How can a small protein hold on to a surface that mixes exposed backbone, oily side chains and charged loops? Polar groups give up water when they are buried and need new partners, while nonpolar groups need a close fit. That is the problem a 64-residue minibinder faces at this site on a nicotinamidase from Sclerotiniaceae.

Target sequence: MSPPVTSIIKPALIVVDLQEDFLPPNGSLAVSNGRDTIPIINNLLTLPFHLKIATKDWHPSNHISFASNHAATHLKNEGITHVYVVGLAADYCVKCTAEDSATEGFNTFIIEEGTRAVDPTSWETMNLGLKGVKVVSVTGEEVNQVRKLGN

Starting binder sequence: RRRLIFIFTSNISLTIEEKDGNIVFYVKDKDNGKEAVFVFKSSSPEFEEVDLPGVSVFPEDVRR

Modelled complex:
Amino acid sequence: MSPPVTSIIKPALIVVDLQEDFLPPNGSLAVSNGRDTIPIINNLLTLPFHLKIATKDWHPSNHISFASNHAATHLKNEGITHVYVVGLAADYCVKCTAEDSATEGFNTFIIEEGTRAVDPTSWETMNLGLKGVKVVSVTGEEVNQVRKLGN
Amino acid sequence: RRRLIFIFTSNISLTIEEKDGNIVFYVKDKDNGKEAVFVFKSSSPEFEEVDLPGVSVFPEDVRR
């Protein structure tokens, strides 16, 4: 049975730090299998997100924050209800961006197939305890809600 | 330290490509067909202004 259409969402996609600094083979903080996210993210980019945001970090440390005044301001001004986060790395900048988004009051998801962790073993446990963030599948109901907006 | 935030409105088609050791944003305005390409080298590239109305790029200071 299809989910009900009574839930009106206005979704945004945030692509975090998809950049060569974090990709094999030459990235200074390479994330294993990080390039596997690119086809997933490109497919997600075709979906009817109201707003799409990409970030690029010029200082390849493990510190990234959603506290960017421009991203949060645009999300609020556009009436965004749901934020979907992908990119690199799941256990660092992606996690921090997603938790900050949830703190700002958005319904926030990380799309599992669209991210990779620096430490995948640690991530398997960590993703169960994210604050205000649900990890979902690209084939799950939460992403299907976005697909249905285009019809 | 500099950080770039790209914001794309719904009329903008964005595709991410890998080219010559760089991540590249291929961007098209679906309403008028105009295109742009953003090449991101691994070094600290300069902030670039954009002449597509559905694309906004913001430099931000990175806090430690």

All structures and outcomes here come from a structural model, so they are plausible but untested predictions. Each design makes one swap in the binder and is compared with the reference, the best design so far, which at first is the starting sequence.

## Design 1: N22->K

Q: Binder N22, on the third strand, only grazes target E20. Is N22->K predicted to be deleterious to binding?

A: No, it is neutral, and the reference stays. Opposite charges can attract, but the lysine also just brushes E20 and forms no salt bridge, which probably explains the lack of benefit.

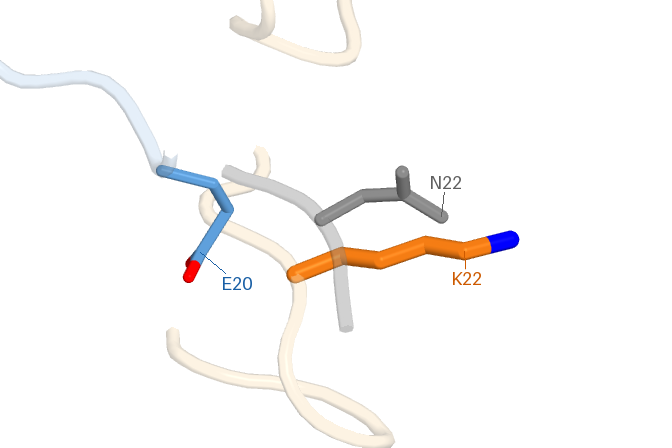
The swap N22->K beside target E20, with the old side chain gray, the new one orange and target residues blue. These views use one predicted model apiece and draw its polar contacts as dashes; some don't hold up in repeat predictions, and the text doesn't count them.

## Design 2: F6->M

Q: Binder F6, on the first strand, pairs its backbone with target A54 and packs against it. What is F6->M expected to do to binding?

A: It leaves predicted binding unchanged and is not kept. Methionine loses the packing but retains the backbone hydrogen bond, so the ring's contact with A54 seems dispensable.

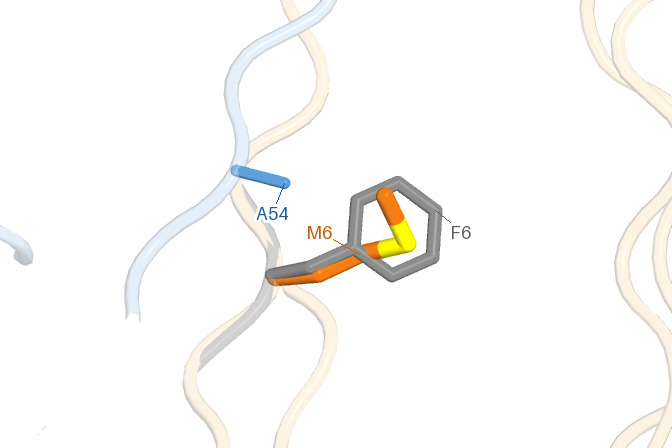
The swap F6->M beside target A54.

## Design 3: F6->V

Q: Take the same ring, resting on target A54. Does F6->V strengthen or weaken the modelled complex?

A: It does neither, so F6 stays. Valine, a branched residue well suited to strands, also holds the backbone bond without packing on A54. Strand pairing apparently survives a smaller side chain here.

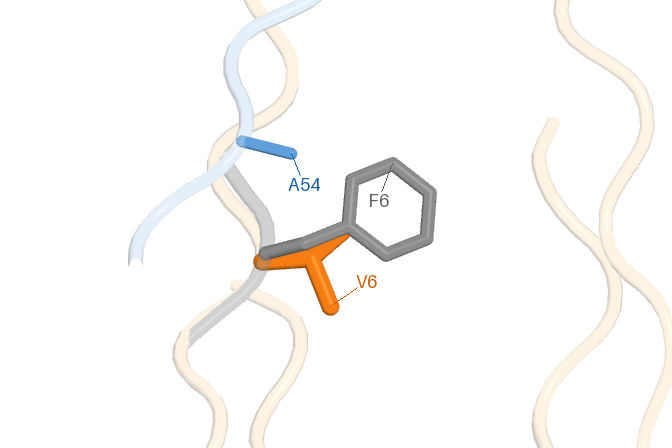
The swap F6->V next to target A54.

## Design 4: F40->Y

Q: Binder F40 sits in a loop and leans on target K56. Is F40->Y predicted to harm binding?

A: No, it is neutral and is set aside. Tyrosine still leans on K56 and adds a hydrogen bond to the backbone of target D57. That bond may only repay the cost of taking the hydroxyl out of water.

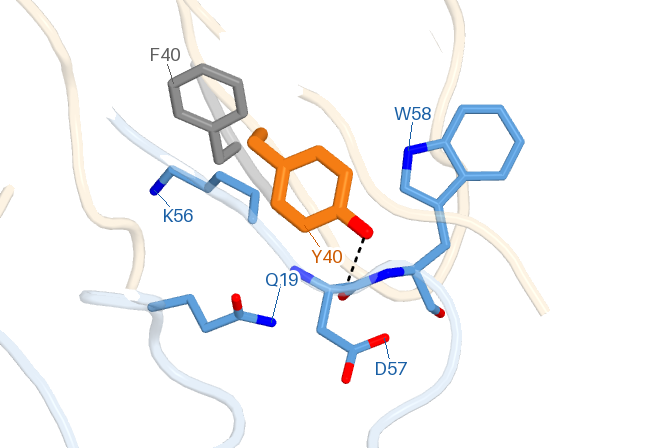
The swap F40->Y among target Q19, K56, D57 and W58.

## Design 5: L4->K

Q: Binder L4, on the first strand, pairs its backbone with target K56. What does L4->K do to predicted binding?

A: It leaves it unchanged, and L4 stays. Lysine preserves the pairing. Elsewhere, binder F40 gains contacts with target Q19 and E20, while backbone bonds to target W58 and K52 disappear. These changes may offset each other.

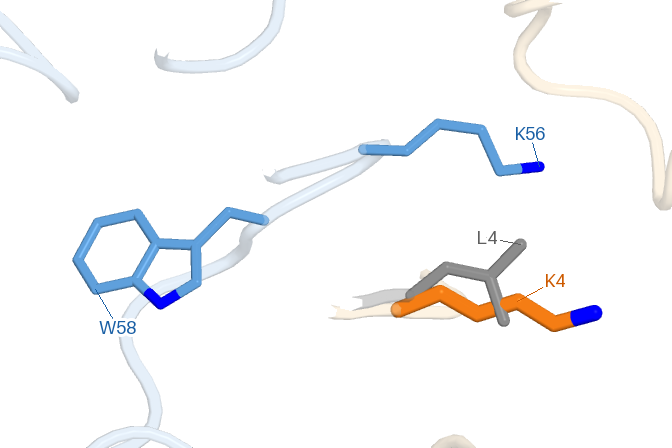
The swap L4->K near target K56 and W58.

## Design 6: R2->S

Q: Binder R2 begins the first strand with a backbone bond to target W58. Does R2->S strengthen or weaken the computed complex?

A: It does neither and is not adopted. Serine keeps that bond and adds further hydrogen bonding to W58. In this reference the arginine works through its backbone, which serine can presumably supply equally well.

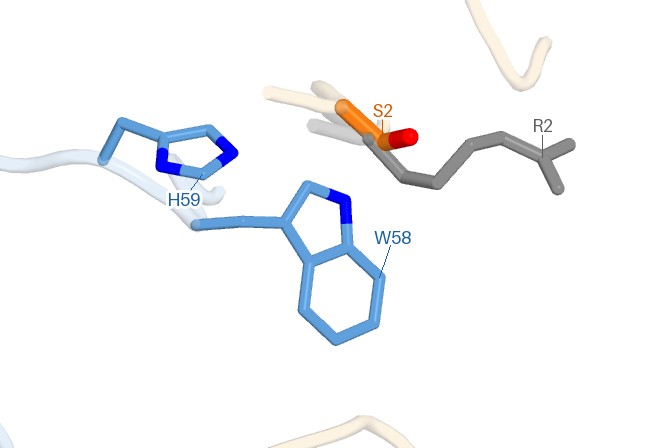
The swap R2->S near target W58 and H59.

## Design 7: F40->M

Q: Return to binder F40, the loop residue against target K56. Is F40->M deleterious to predicted binding?

A: No; it is advantageous, and this design becomes the reference. Methionine packs on both K56 and target Q19, and its backbone pairs with target E20. Binder L4 now packs on K56 and binder R1 forms a salt bridge with target D57, although contacts with target H50 and K52 are lost. A flexible, nonpolar chain probably lets this loop settle better than either aromatic ring does.

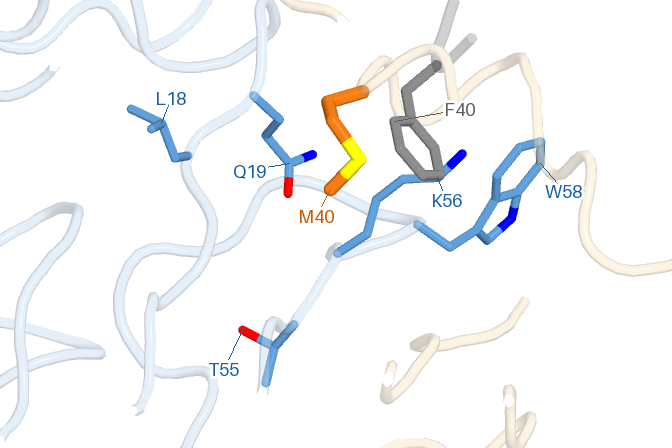
The swap F40->M among target L18, Q19, T55, K56 and W58.

## Design 8: R64->K

Q: Binder R64, the last residue, makes only glancing contact with target H63. What is R64->K expected to do to binding?

A: Predicted binding is unchanged, so the M40 reference stands. Lysine finds no steady partner, and the salt bridge from binder R1 to target D57 lapses. Neither the tail's side chain nor that bridge appears essential.

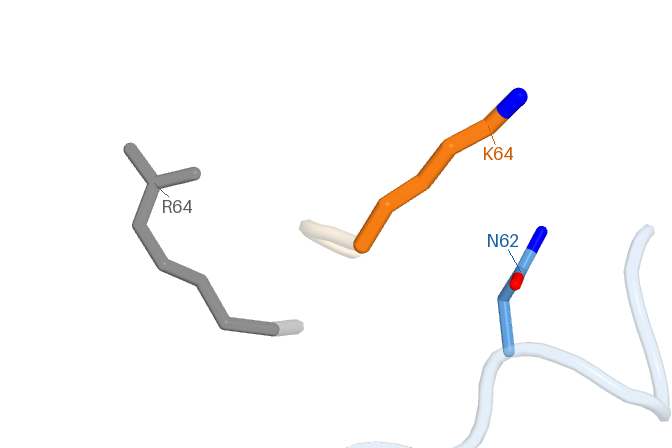
The swap R64->K near target N62.

## Design 9: S42->K

Q: Binder S42, in a loop, hydrogen-bonds to target D21 and the backbone of target W58, and packs on W58. Does S42->K strengthen or weaken the modelled complex?

A: It does neither, and S42 stays. Lysine keeps a backbone bond to D21 and packs on D21 and W58, but loses serine's side-chain bonds. In this reference, packing may make up for them.

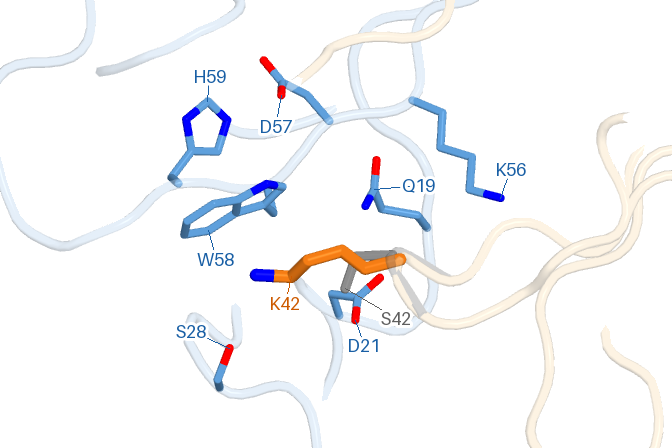
The swap S42->K with target D21, K56, D57, W58 and H59 among its neighbors.

## Design 10: K41->N

Q: Binder K41, in the same loop, hydrogen-bonds to target K56 through its backbone. Is K41->N predicted to be deleterious?

A: No, it is neutral and is not carried forward. Asparagine makes the same backbone bond, suggesting that the positive charge is not needed for it. A few polar contacts elsewhere vanish without evident cost.

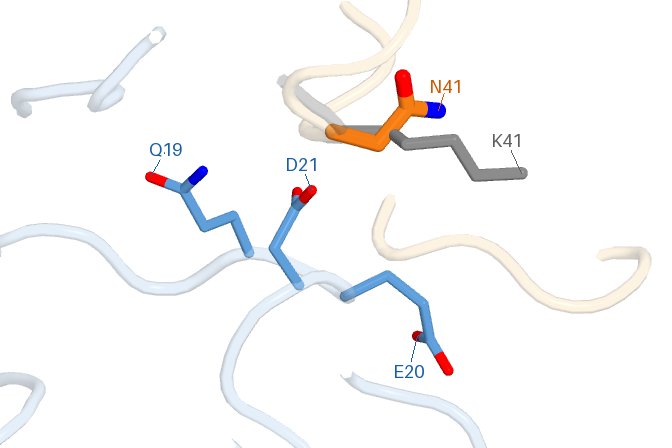
The swap K41->N near target Q19, E20 and D21.

## Design 11: F8->T

Q: Binder F8, on the first strand, pairs its backbone with target K52 and packs against it. What does F8->T do to predicted binding?

A: It impairs it, so F8 stays. Threonine keeps the pairing and adds a hydrogen bond to the K52 backbone, but the packing is gone, as is that of binder I5 on target T55. A lysine's stem is hydrocarbon, and a broad ring likely covers it better than a small polar group can.

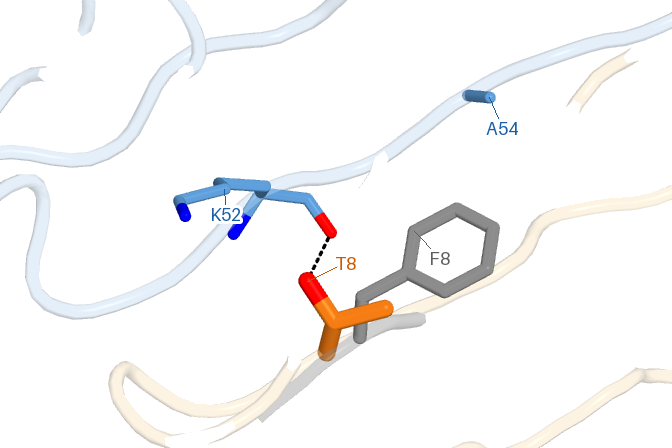
The swap F8->T beside target K52 and A54.

## Design 12: R3->A

Q: In the reference, binder R3 on the first strand forms a salt bridge with target D17. Does R3->A strengthen or weaken the computed complex?

A: It does neither and is not kept. Alanine loses the bridge and merely skims target K56, D57 and W58. The charge pair may be worth little once the cost of shedding water is paid.

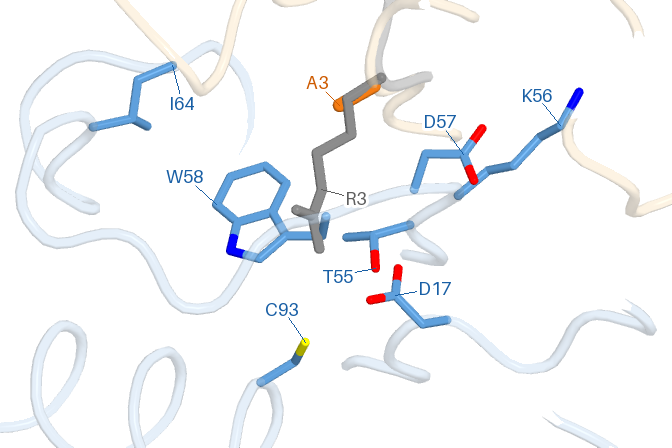
The swap R3->A with target D17, K56, D57 and W58 among its neighbors.

## Design 13: R3->L

Q: Consider the same arginine, paired with target D17. Is R3->L expected to hurt binding?

A: No, the prediction is neutral, and R3 remains. Leucine packs on target D57 instead. With charged, small and oily side chains faring alike, this position seems tolerant.

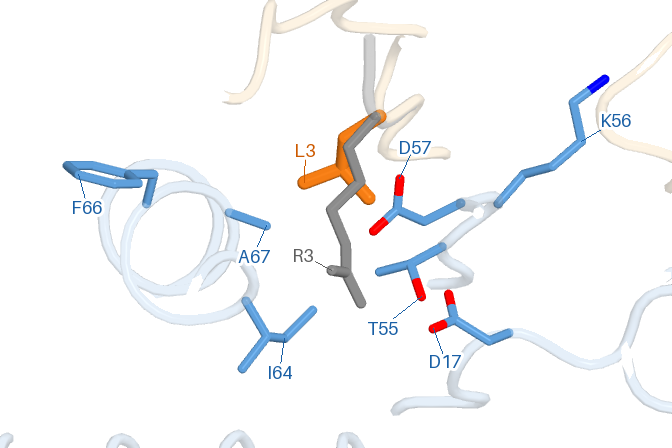
The swap R3->L with target D17, T55, K56 and D57 among its neighbors.

## Design 14: F6->Y

Q: Binder F6 still pairs with and packs on target A54. What is F6->Y predicted to do to binding?

A: It enhances binding in the model, and this design, with Y6 and M40, becomes the reference. Tyrosine keeps the A54 contacts, packs on target K56 and hydrogen-bonds to it. Binder R2 also gains packing on target P60 and F66 and a bond to the backbone of target I64, while binder R3 loses its salt bridge. Since methionine and valine were neutral here on the earlier reference, the gain probably comes from reaching K56 with a ring and a hydroxyl, perhaps helped by R2's new contacts.

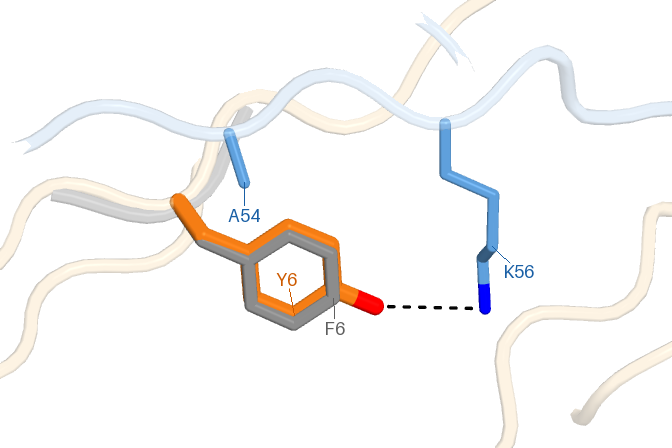
The swap F6->Y beside target A54 and K56.

## Design 15: P59->W

Q: Binder P59, on the fifth strand, nestles against target W58 and F66. Does P59->W strengthen or weaken the modelled complex?

A: It weakens it, and P59 stays. Tryptophan leaves both rings and only grazes target H70, while binder R2 loses its hold on target P60, I64 and F66. Compact proline often stacks well on aromatic rings, and tryptophan is probably too bulky to take its place.

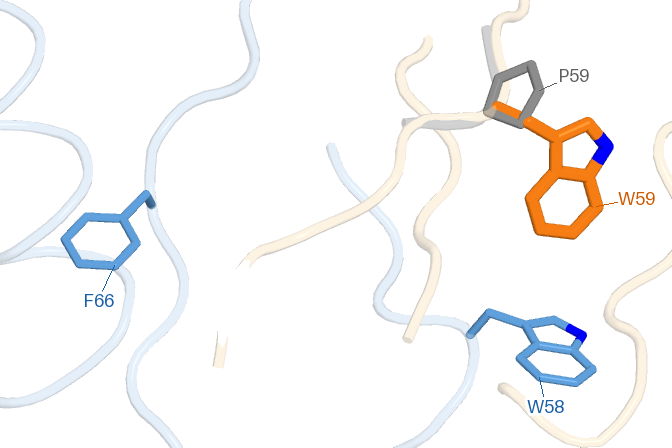
The swap P59->W beside target W58 and F66.

## Design 16: K41->S

Q: Binder K41 now lies in only faint contact with target Q19, D21 and K56. Is K41->S deleterious to predicted binding?

A: Yes, deleterious, so K41 stays. Serine makes the same faint contacts, and asparagine was tolerated earlier, so local contacts do not explain the result. Binder R2 does lose its contacts with target P60, I64 and F66, hinting at an indirect effect.

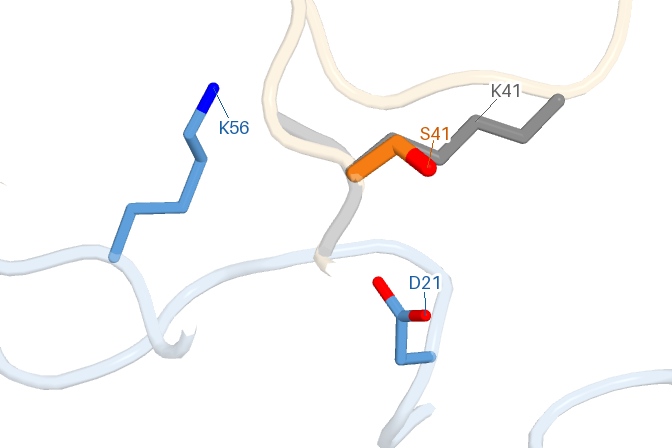
The swap K41->S near target D21 and K56.

## Design 17: S42->K

Q: In this reference, binder S42 hydrogen-bonds to target D21, pairs its backbone with target H59 and packs on H59. What is S42->K expected to do here?

A: It impairs predicted binding and is dropped. Lysine gains packing and a salt bridge with target D57, but loses the side-chain bond to D21 and the pairing with H59. Binder Y6 also stops packing on target K56. The same swap was neutral before Y6 and the H59 pairing were present, so it may now have more to disturb.

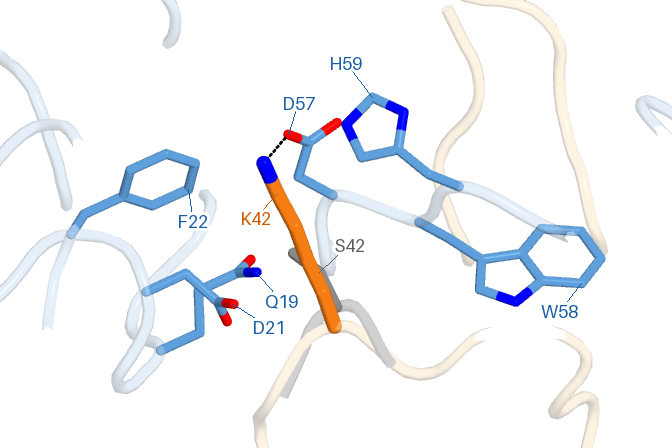
The swap S42->K with target D21, D57, W58 and H59 among its neighbors.

## Design 18: F58->Y

Q: Binder F58, on the fifth strand, rests on target H70. Does F58->Y strengthen or weaken the computed complex?

A: It weakens it, so F58 stays. Tyrosine keeps the H70 contact and adds packing and a hydrogen bond with target H74. However, binder R2 loses target P60 and I64, and binder R3 loses target T55. Accommodating the hydroxyl may pull the first strand out of position.

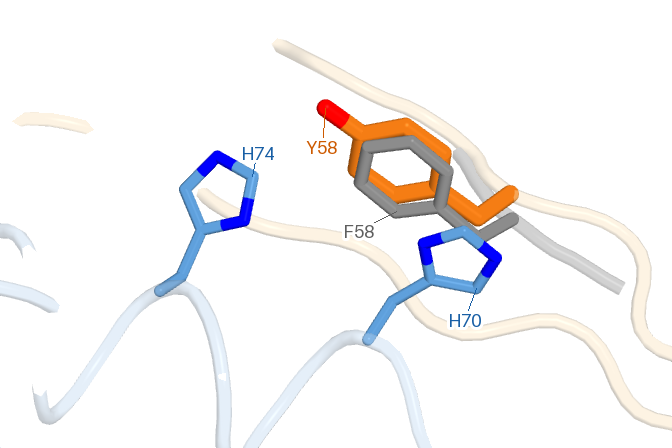
The swap F58->Y beside target H70 and H74.

## Design 19: I12->F

Q: Binder I12, on the second strand, scarcely meets target K52. Is I12->F predicted to be deleterious to binding?

A: Yes, severely, and the reference stands. Phenylalanine scarcely meets K52 either, so direct contact does not explain the drop. Binder I5 and L14 gain packing, while binder R2 loses target P60, I64 and F66. The larger ring may upset the binder's own packing.

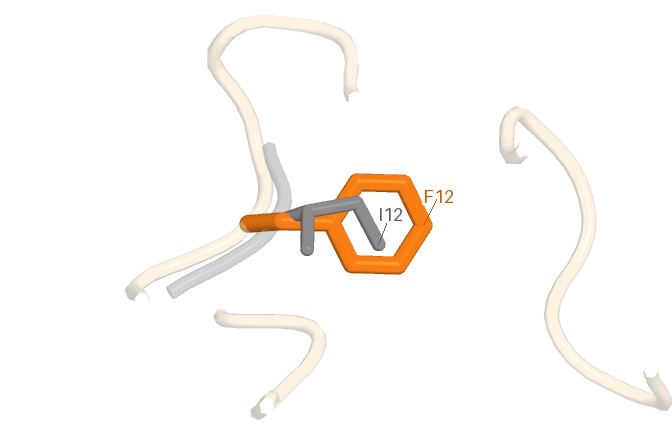
The swap I12->F, with no target residue close enough to be drawn.

## What this target wants

The best design is design 14, which carries F40->M and F6->Y. It is predicted to bind far better than the start, and its modelled interface is confident.

Final binder sequence: RRRLIYIFTSNISLTIEEKDGNIVFYVKDKDNGKEAVFVMKSSSPEFEEVDLPGVSVFPEDVRR

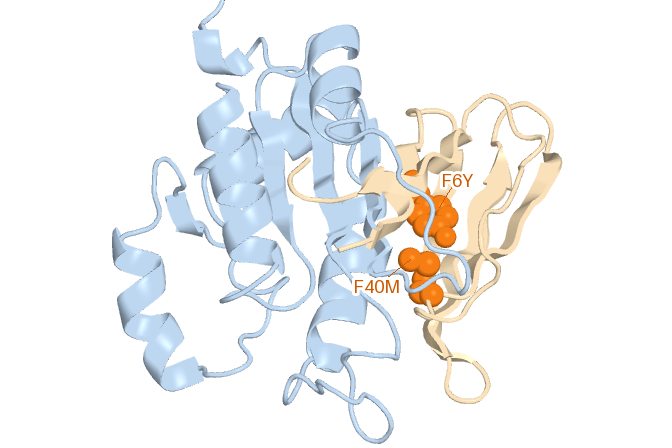
The whole final complex, with the target pale blue, the binder pale orange and the side chains that differ from the start as orange spheres.

The predictions favor a paired strand, with the backbones of binder R2, L4, Y6 and F8 bonded to target W58, K56, A54 and K52. Around target K56, they favor tyrosine at binder position 6, for packing and a hydrogen bond, and flexible methionine at 40. They also favor a large nonpolar side chain at 8 against target K52, small polar serine at 42 by target D21, compact proline at 59 against target W58 and F66, and phenylalanine at 58 on target H70.

Binder L14, I16 and I23, never swapped, cover oily target residues including L18, L23, I38 and L45. Binder R2's reach toward target P60, I64 and F66 looks worth preserving, since it shrinks in every design that falls below the final reference. Positions 3, 22 and 64 appear tolerant.

The predictions argue against extra bulk at binder positions 12 and 59, serine at 41, and new hydrogen bonds or salt bridges that come at the expense of existing packing or backbone pairing.